Substitutions in a minibinder against a Streptomyces DUF4145 protein

The target is a DUF4145 domain-containing protein from Streptomyces, and the sequence used may cover just one domain. The site is a largely nonpolar patch of helices and loops with a few polar residues, and the starting design is a helical, 63-residue minibinder.

Target: MTIGTTGNPAGGDDEQVRRLAAGSSNFGHLIGHEPLLVTLGCAAESYVHTDPHAAMVKARLFGEIMAKHLVTLVNVTVPGARQVDRINALTRAGVLVPQVGAWFEGIRTTGNRAVHEYYANVRAALQAVEACFRLGDWLHRSLDQTDTTHRVFLAPAPPSA

Starting binder: MAKKFTEEELKEIEKAALEYKKTGSKKAAEALQKYAQKLGGDPEKTLAFYREVFKRAKKYKNQ

Here is the predicted structure of the unmutated complex.
Amino acid sequence: MTIGTTGNPAGGDDEQVRRLAAGSSNFGHLIGHEPLLVTLGCAAESYVHTDPHAAMVKARLFGEIMAKHLVTLVNVTVPGARQVDRINALTRAGVLVPQVGAWFEGIRTTGNRAVHEYYANVRAALQAVEACFRLGDWLHRSLDQTDTTHRVFLAPAPPSA
Amino acid sequence: MAKKFTEEELKEIEKAALEYKKTGSKKAAEALQKYAQKLGGDPEKTLAFYREVFKRAKKYKNQ
């Protein structure tokens, strides 16, 4: 893909992300905005049923990367290093309407339980992944207004019996 | 395609954006929020508004 990365893992990483994007109706469209959101979203949705703790941790990281992306995109000053500081700064600036702020806060609080309390719950993981989908859809529709696709969350199916 | 603001409103928006970038002023953020609210609370138009507003402010700072 790039001259400096021929034969390097970076070239393989680009192809892996493109394959993830092609296979995900929930997150694939984010590849043009921030490929890491594709990686984290796809990982989160893949774990919902088999490892809901891992899904919640990946969703937490998705929320952090999304907030960092927004901070850079709209050039908002953030006074601290925690996710709550990013969410508060974006809200105070007016970037996050209440509905969007609620998606971020739900992901943050649920993810903090997963990390700090080893909390694991399939319904909570599913809700966190859906909130990640809502954030991604909102970002994409805001920045690529020519894309009129109406996207709906495709809940990961439980493993087949 | 947000041609919803008068020329005077656009000047006030630009002033508030530059002030917010410079100082982080709550007053400046509230002024921007007032104009963003004219977009009807639409989440997509709101993000597009802030991206454009601060993109312009960053451009001037880099000159």

The binder's third helix lies across target residues that include Leu70, Leu73, Val74, Val95 and Trp138 to Leu143. Its first two helices reach target Asn75, Ala93 and Gly94. All structures and binding outcomes here are computed, and none has been checked by experiment. Each mutant is made from, and compared with, the best binder so far, called the incumbent.

1. Given Tyr20Met+Lys58Tyr, the mutant is expected to fall far short of the starting design in binding. Binder Tyr20 originally rests against target Ala93, while Lys58 only grazes target Asn75. The mutant has no reliable docked model, so there are no new contacts to explain the loss, and either substitution could be responsible.

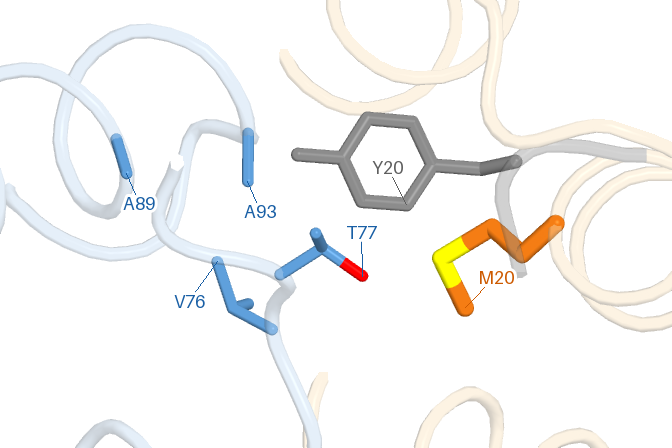
Tyr20Met, overlaid on the earlier pose near target Val76, Thr77, Ala89 and Ala93, with the old side chain gray, the new one orange and target residues blue. Here and below, any dashes link polar atoms that lie close in one sampled model; the text follows the consensus of the predictions, so the two can differ.

2. Relative to the incumbent, Arg51Ile makes the predicted interaction stronger, and it is carried forward. Both side chains lie against target Leu73 and Leu143, although binder Glu44 now loses touch with target Ser142. The likely benefit is chemical fit: isoleucine offers two leucines a wholly nonpolar partner, without a charge that needs to stay hydrated.

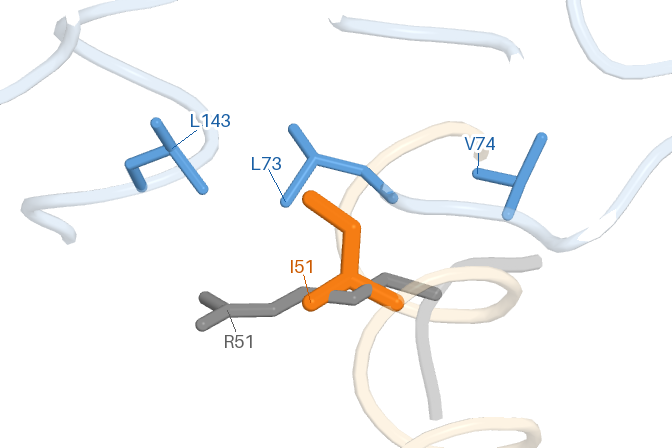
Arg51Ile with target Leu73, Val74 and Leu143.

3. Against the target, the Gln33Met+Thr46Ile+Phe54Met form is predicted to perform better than the incumbent, and all three substitutions are kept. Binder Met33 adds target Ala93 to the Gly94 contact that glutamine makes. Ile46 touches only target Val95, where threonine also reaches Val97, and Met54 takes over phenylalanine's contacts with target Val74 and Asn75. Less polar side chains at 33 and 46 plausibly suit this surface, but this mutant cannot apportion the credit.

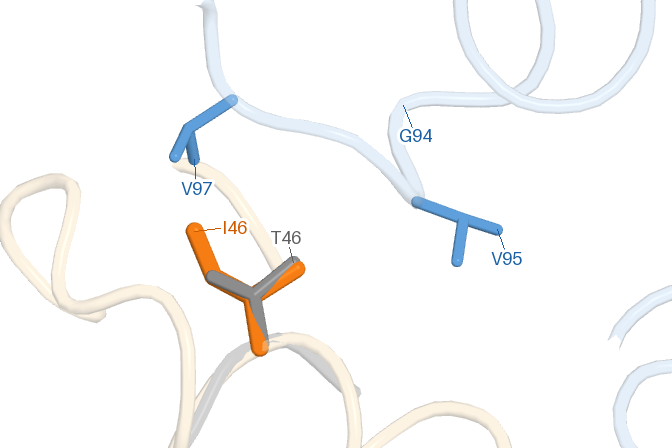
Thr46Ile with target Gly94, Val95 and Val97.

4. In terms of predicted binding, Ile46Phe+Met54Gln is a large step backward. In the incumbent, Ile46 meets target Val95 and Met54 meets target Val74 and Asn75, but the mutant cannot be placed with any certainty. An aromatic ring may be too bulky at 46, or a polar amide may be a poor neighbour for Val74.

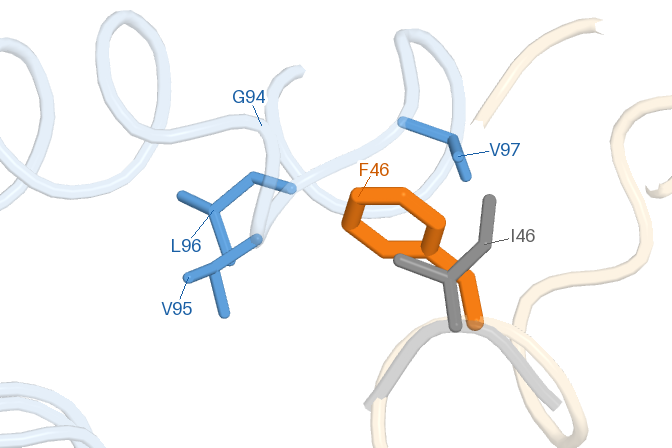
Ile46Phe with target Gly94, Val95, Leu96 and Val97.

5. For Tyr20Lys+Tyr50Trp, the computed verdict is strongly detrimental. Binder Lys20 preserves the hydrogen bond that Tyr20 by now makes to the backbone of target Asn75. Trp50 still touches target Val74 and Val95, but loses tyrosine's Gly94 contact and its hydrogen bond to the Ala93 backbone. Binder Ile46 also leaves Val95, and Glu44 loses a backbone hydrogen bond with target Ser142. The larger ring, lacking a hydroxyl, is the likelier culprit, though it is not tested alone.

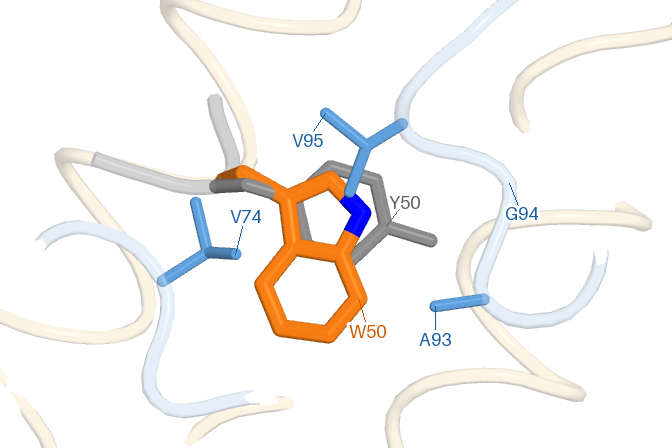
Tyr50Trp with target Val74, Ala93, Gly94 and Val95.

6. With Ile46Val+Leu47Ile on the binder, predicted affinity drops sharply. The incumbent's Leu47 nestles among target Leu70, Trp138, Leu139 and Ser142, with Ile46 on target Val95, and the mutant yields no trustworthy arrangement. Both substitutions look conservative, but valine shortens the reach at 46, and isoleucine moves the branch at 47 closer to the backbone. Shape may matter here as much as hydrophobicity.

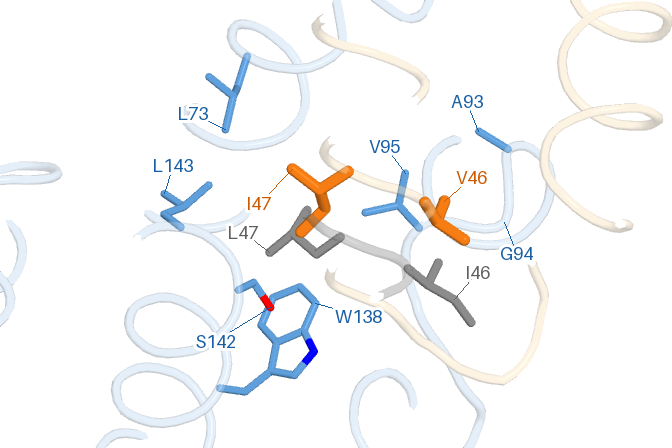
Leu47Ile and Ile46Val with target residues including Leu73, Val95, Trp138 and Ser142.

7. Given Ile46Ala+Tyr50Lys, the mutant is expected to bind far less well than the incumbent. Ala46 merely brushes target Gly94, Val95 and Val97. Lys50 reaches target Val74 and Val95, but gives up Gly94 and the hydrogen bond to Ala93. Binder Leu47 loses target Leu139, and Glu44 its bond with target Ser142. New contacts from binder Tyr20 to target Asn75 and from Met33 to target Arg92 apparently cannot make up for the thinner central packing.

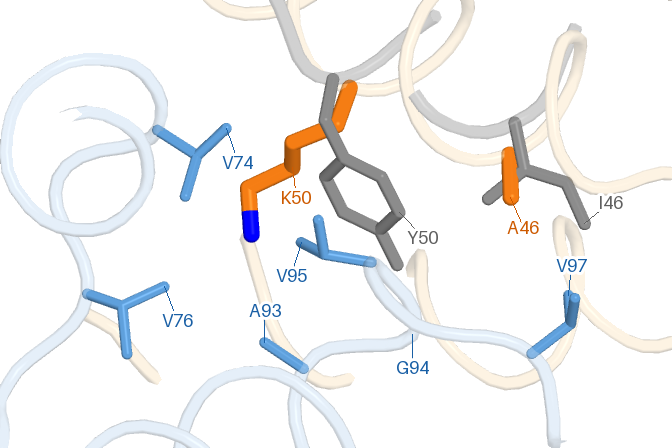
Tyr50Lys and Ile46Ala with target residues including Val74, Ala93, Val95 and Val97.

8. Relative to the incumbent, Tyr20His+Lys61Leu strengthens the modelled interaction, and this mutant takes its place. Binder His20 keeps the hydrogen bond to the backbone of target Asn75, adds one through its own backbone, and sits snugly against that residue. Binder Glu44 loses its bond with target Ser142. Position 61 has no lasting target contact as either residue, so the compact, polar histidine is the more obvious explanation, but Leu61 could help indirectly.

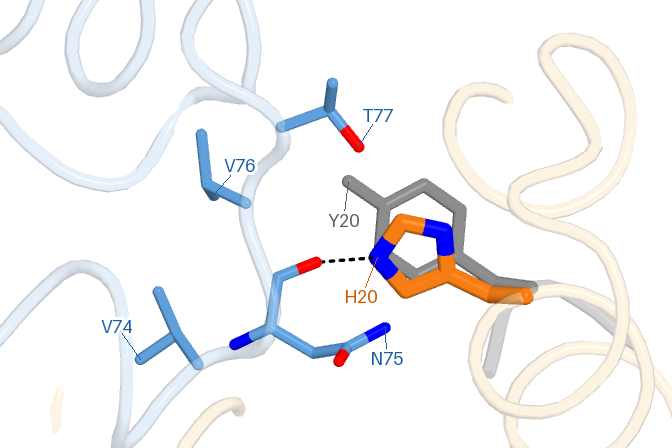
Tyr20His with target Val74, Asn75, Val76 and Thr77.

9. Against the target, the Pro43Phe+Leu47Ser form is predicted to perform much worse than the incumbent. Binder Pro43 normally touches target Val97 and makes a backbone hydrogen bond with Trp138, next to the site that Leu47 fills. No dependable complex emerges for the mutant. Serine probably leaves that nonpolar site underfilled, while phenylalanine may disturb the local backbone or crowd the target.

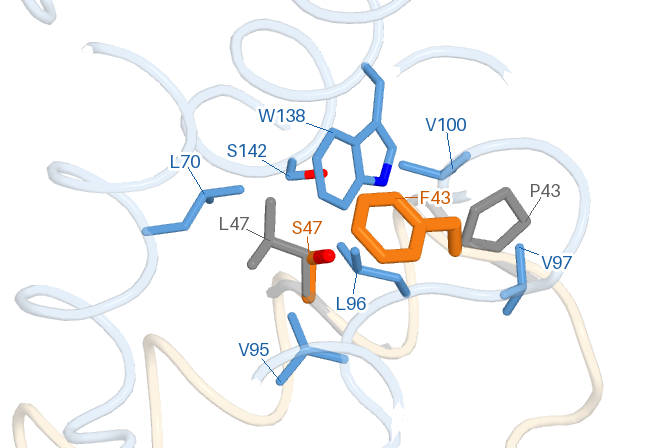
Leu47Ser and Pro43Phe, overlaid on the earlier pose near target residues including Leu70, Val97, Trp138 and Ser142.

10. In terms of predicted binding, Glu44Leu is neither a gain nor a loss, so glutamate stays. Binder Glu44 forms a salt bridge with target Arg141, whereas leucine lies against both Arg141 and Trp138. Either the extra packing offsets the lost charge pair, or the salt bridge contributes little, as is common for those exposed to water.

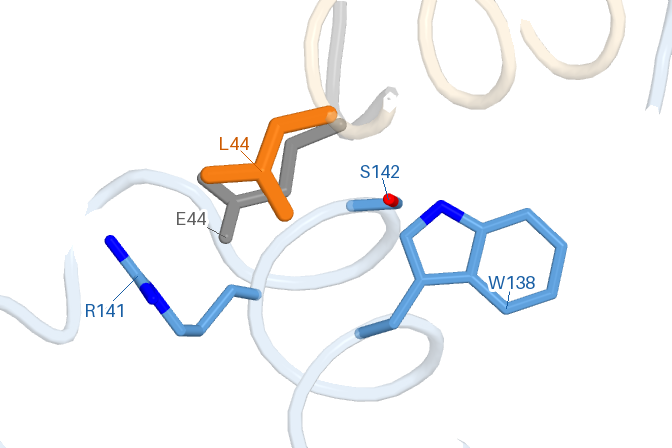
Glu44Leu with target Trp138, Arg141 and Ser142.

11. For Leu47Asn+Tyr50Ser, the computed verdict is heavily unfavorable. These substitutions replace the binder side chains that cover target Leu70, Trp138 and Leu139 on one side and Val74 and Val95 on the other. The mutant's placement is too uncertain to read contacts from, but small polar residues would presumably cover this greasy surface poorly.

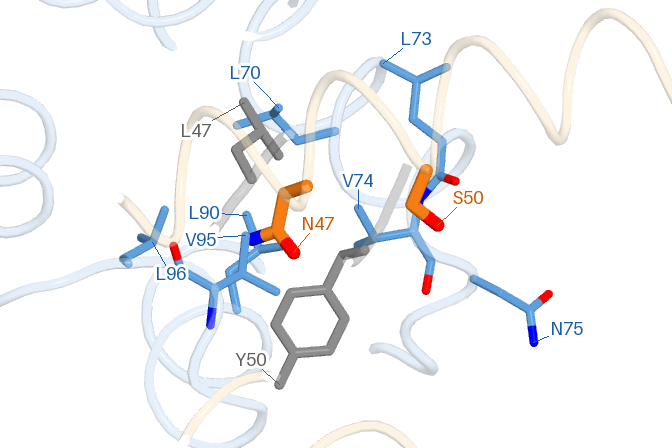
Leu47Asn and Tyr50Ser, overlaid on the earlier pose near target residues including Leu70, Leu73, Val74 and Val95.

12. With Phe49Ala on the binder, predicted affinity falls steeply. Phe49 has no persistent contact with the target, yet without it the binder finds no convincing docked position. Interface contacts do not explain this. A reasonable inference is that the ring supports the binder's own fold, holding the third helix in place.

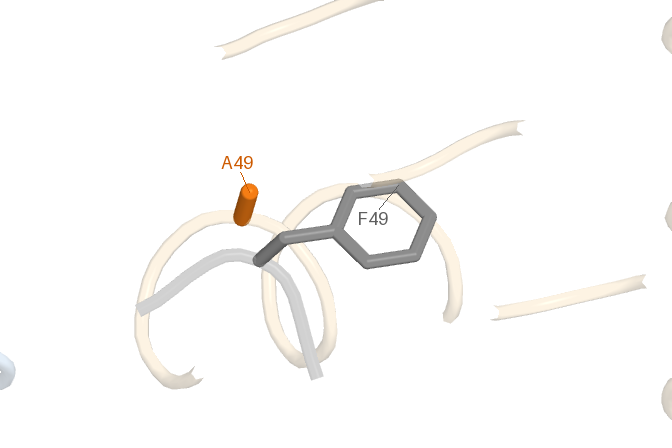
Phe49Ala, with no target residue close enough to be drawn.

13. Given Leu47Ile+Tyr50Asn, the mutant is expected to trail the incumbent by a wide margin. Again there is no credible model of the complex. Asparagine is probably too short to copy Tyr50's combination of packing on target Val74 and Val95 and bonding to Ala93. Isoleucine at 47 has now appeared in two poor mutants, which casts suspicion on it without isolating it.

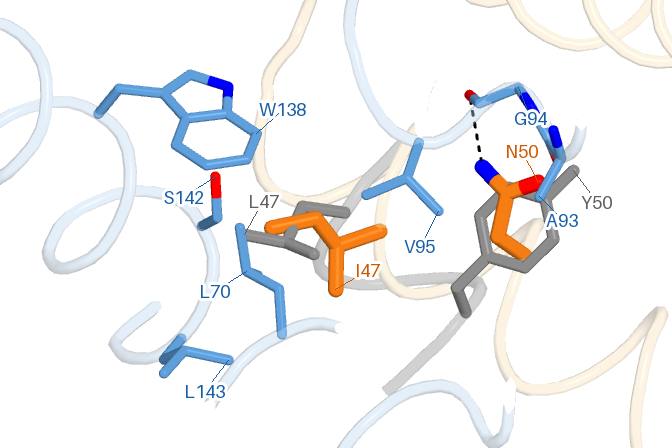
Leu47Ile and Tyr50Asn with target residues including Leu70, Ala93, Val95 and Trp138.

14. Relative to the incumbent, Met33Gln+Met54Phe makes the predicted interaction neither stronger nor weaker, and the methionines stay. Binder position 33 still touches target Ala93 and Gly94, and position 54 still touches target Val74 and Asn75. Since this reverses two substitutions from mutant 3 at no clear cost, Thr46Ile becomes the likeliest source of that gain, although the background has changed since then.

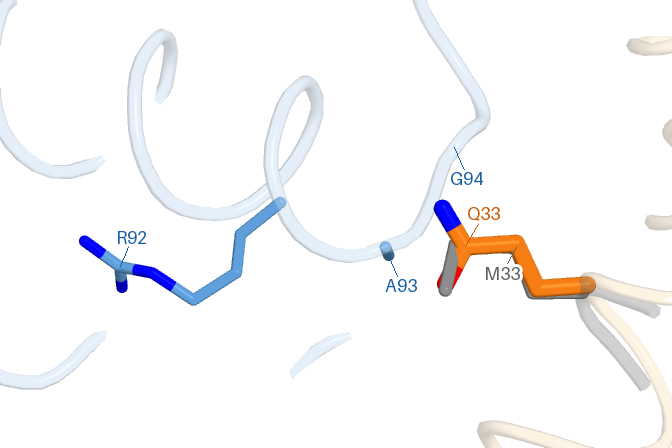
Met33Gln with target Arg92, Ala93 and Gly94.

15. Against the target, the Met33Tyr+Ile51Tyr form is predicted to perform on a par with the incumbent, which remains in place. Binder Tyr33 keeps target Ala93 and Gly94, and Tyr51 keeps target Leu73 and Leu143. Binder His20 gains another hydrogen bond to target Asn75, and Leu47 reaches target Leu143, with no net benefit. Position 51 seems to favor an uncharged, largely nonpolar side chain without demanding one shape.

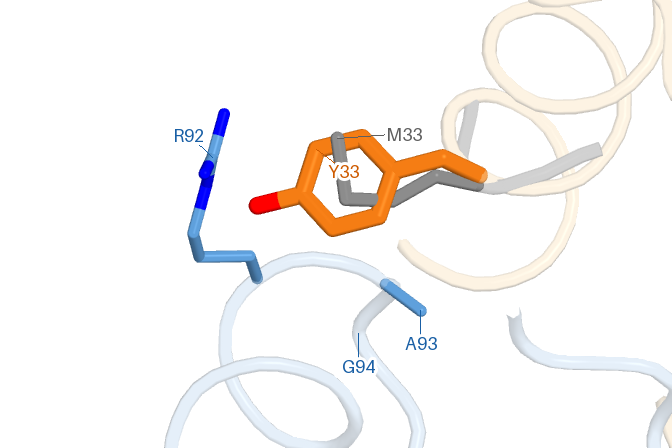
Met33Tyr with target Arg92, Ala93 and Gly94.

16. In terms of predicted binding, Ala29Leu+Glu44Leu+Phe49Ala is a major setback. The binder shifts on the target. Leu29 meets target Val74, Val76 and Ala93, where alanine has no stable contact, and Leu44 swaps the Arg141 salt bridge for a backbone hydrogen bond with target Trp138. Binder His20, Met33 and Leu47 find new partners, but Pro43 loses both of its own and Met33 leaves Ala93. Ala49 stays out of the interface. Because Glu44Leu alone is neutral and Phe49Ala alone is very damaging, the latter could well account for the loss.

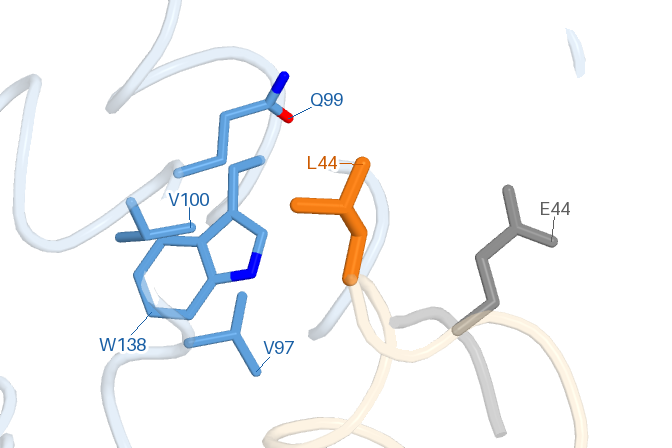
Glu44Leu, with the old binder overlaid on the new pose, near target Val97, Gln99, Val100 and Trp138.

17. For Ala48Leu, the computed verdict is severely detrimental. Binder Ala48 only skims target Ser142 and Gln145. Leucine presses against Gln145, while binder Met33 loses target Ala93. These modest changes hardly explain so large a drop, though extra bulk at this polar edge may keep the helix from seating properly.

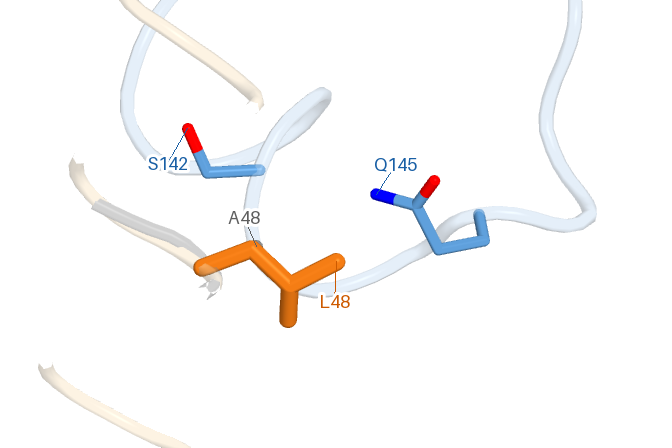
Ala48Leu with target Ser142 and Gln145.

18. With Lys45Leu on the binder, predicted affinity roughly matches the incumbent's, and the substitution is not kept. Lysine makes no sustained target contact and leucine just grazes target Gln145, while binder His20 gains a hydrogen bond to target Asn75. Position 45 appears too peripheral for added hydrophobicity to pay off.

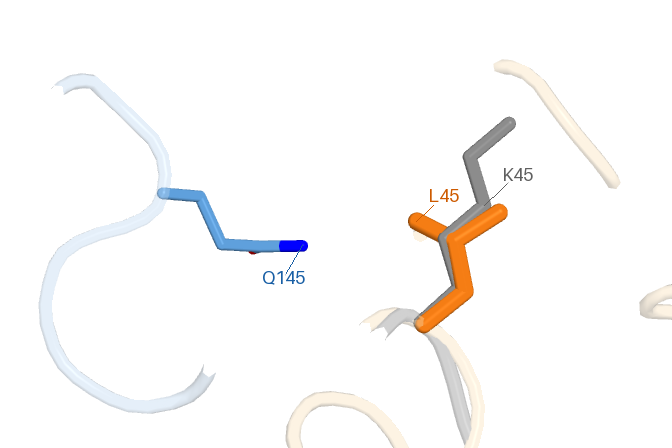
Lys45Leu with target Gln145.

The best design overall is mutant 8, which carries Tyr20His+Gln33Met+Thr46Ile+Arg51Ile+Phe54Met+Lys61Leu. It is predicted to bind far better than the starting design, and its interface is modelled with confidence.

Final binder: MAKKFTEEELKEIEKAALEHKKTGSKKAAEALMKYAQKLGGDPEKILAFYIEVMKRAKKYLNQ

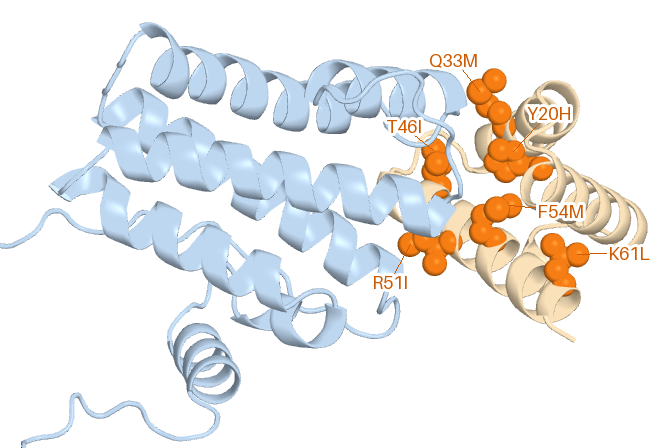
The whole final complex, with the target pale blue, the binder pale orange and the side chains that differ from the start as orange spheres.

For this target, the predictions favor a well-fitted nonpolar face on the binder's third helix. Leu47 sits among target Leu70, Trp138 and Leu139, Ile46 meets target Val95, and Tyr50 covers target Val74 and Val95 while hydrogen bonding to the Ala93 backbone. Every mutant that departs from this trio fares much worse, although each carries two substitutions. Facing target Leu73 and Leu143, position 51 does best uncharged, as isoleucine or apparently tyrosine. At the edges, the models support His20 against target Asn75, paired with Leu61, and retain Pro43 beside target Val97 and Trp138.

There is more freedom at binder position 33 (methionine, glutamine or tyrosine), 54 (methionine or phenylalanine), 44 (glutamate or leucine) and 45 (lysine or leucine). The predictions argue against small polar residues in the central patch, bulk at 48, and trimming away Phe49, which seems to matter without any steady contact with the target.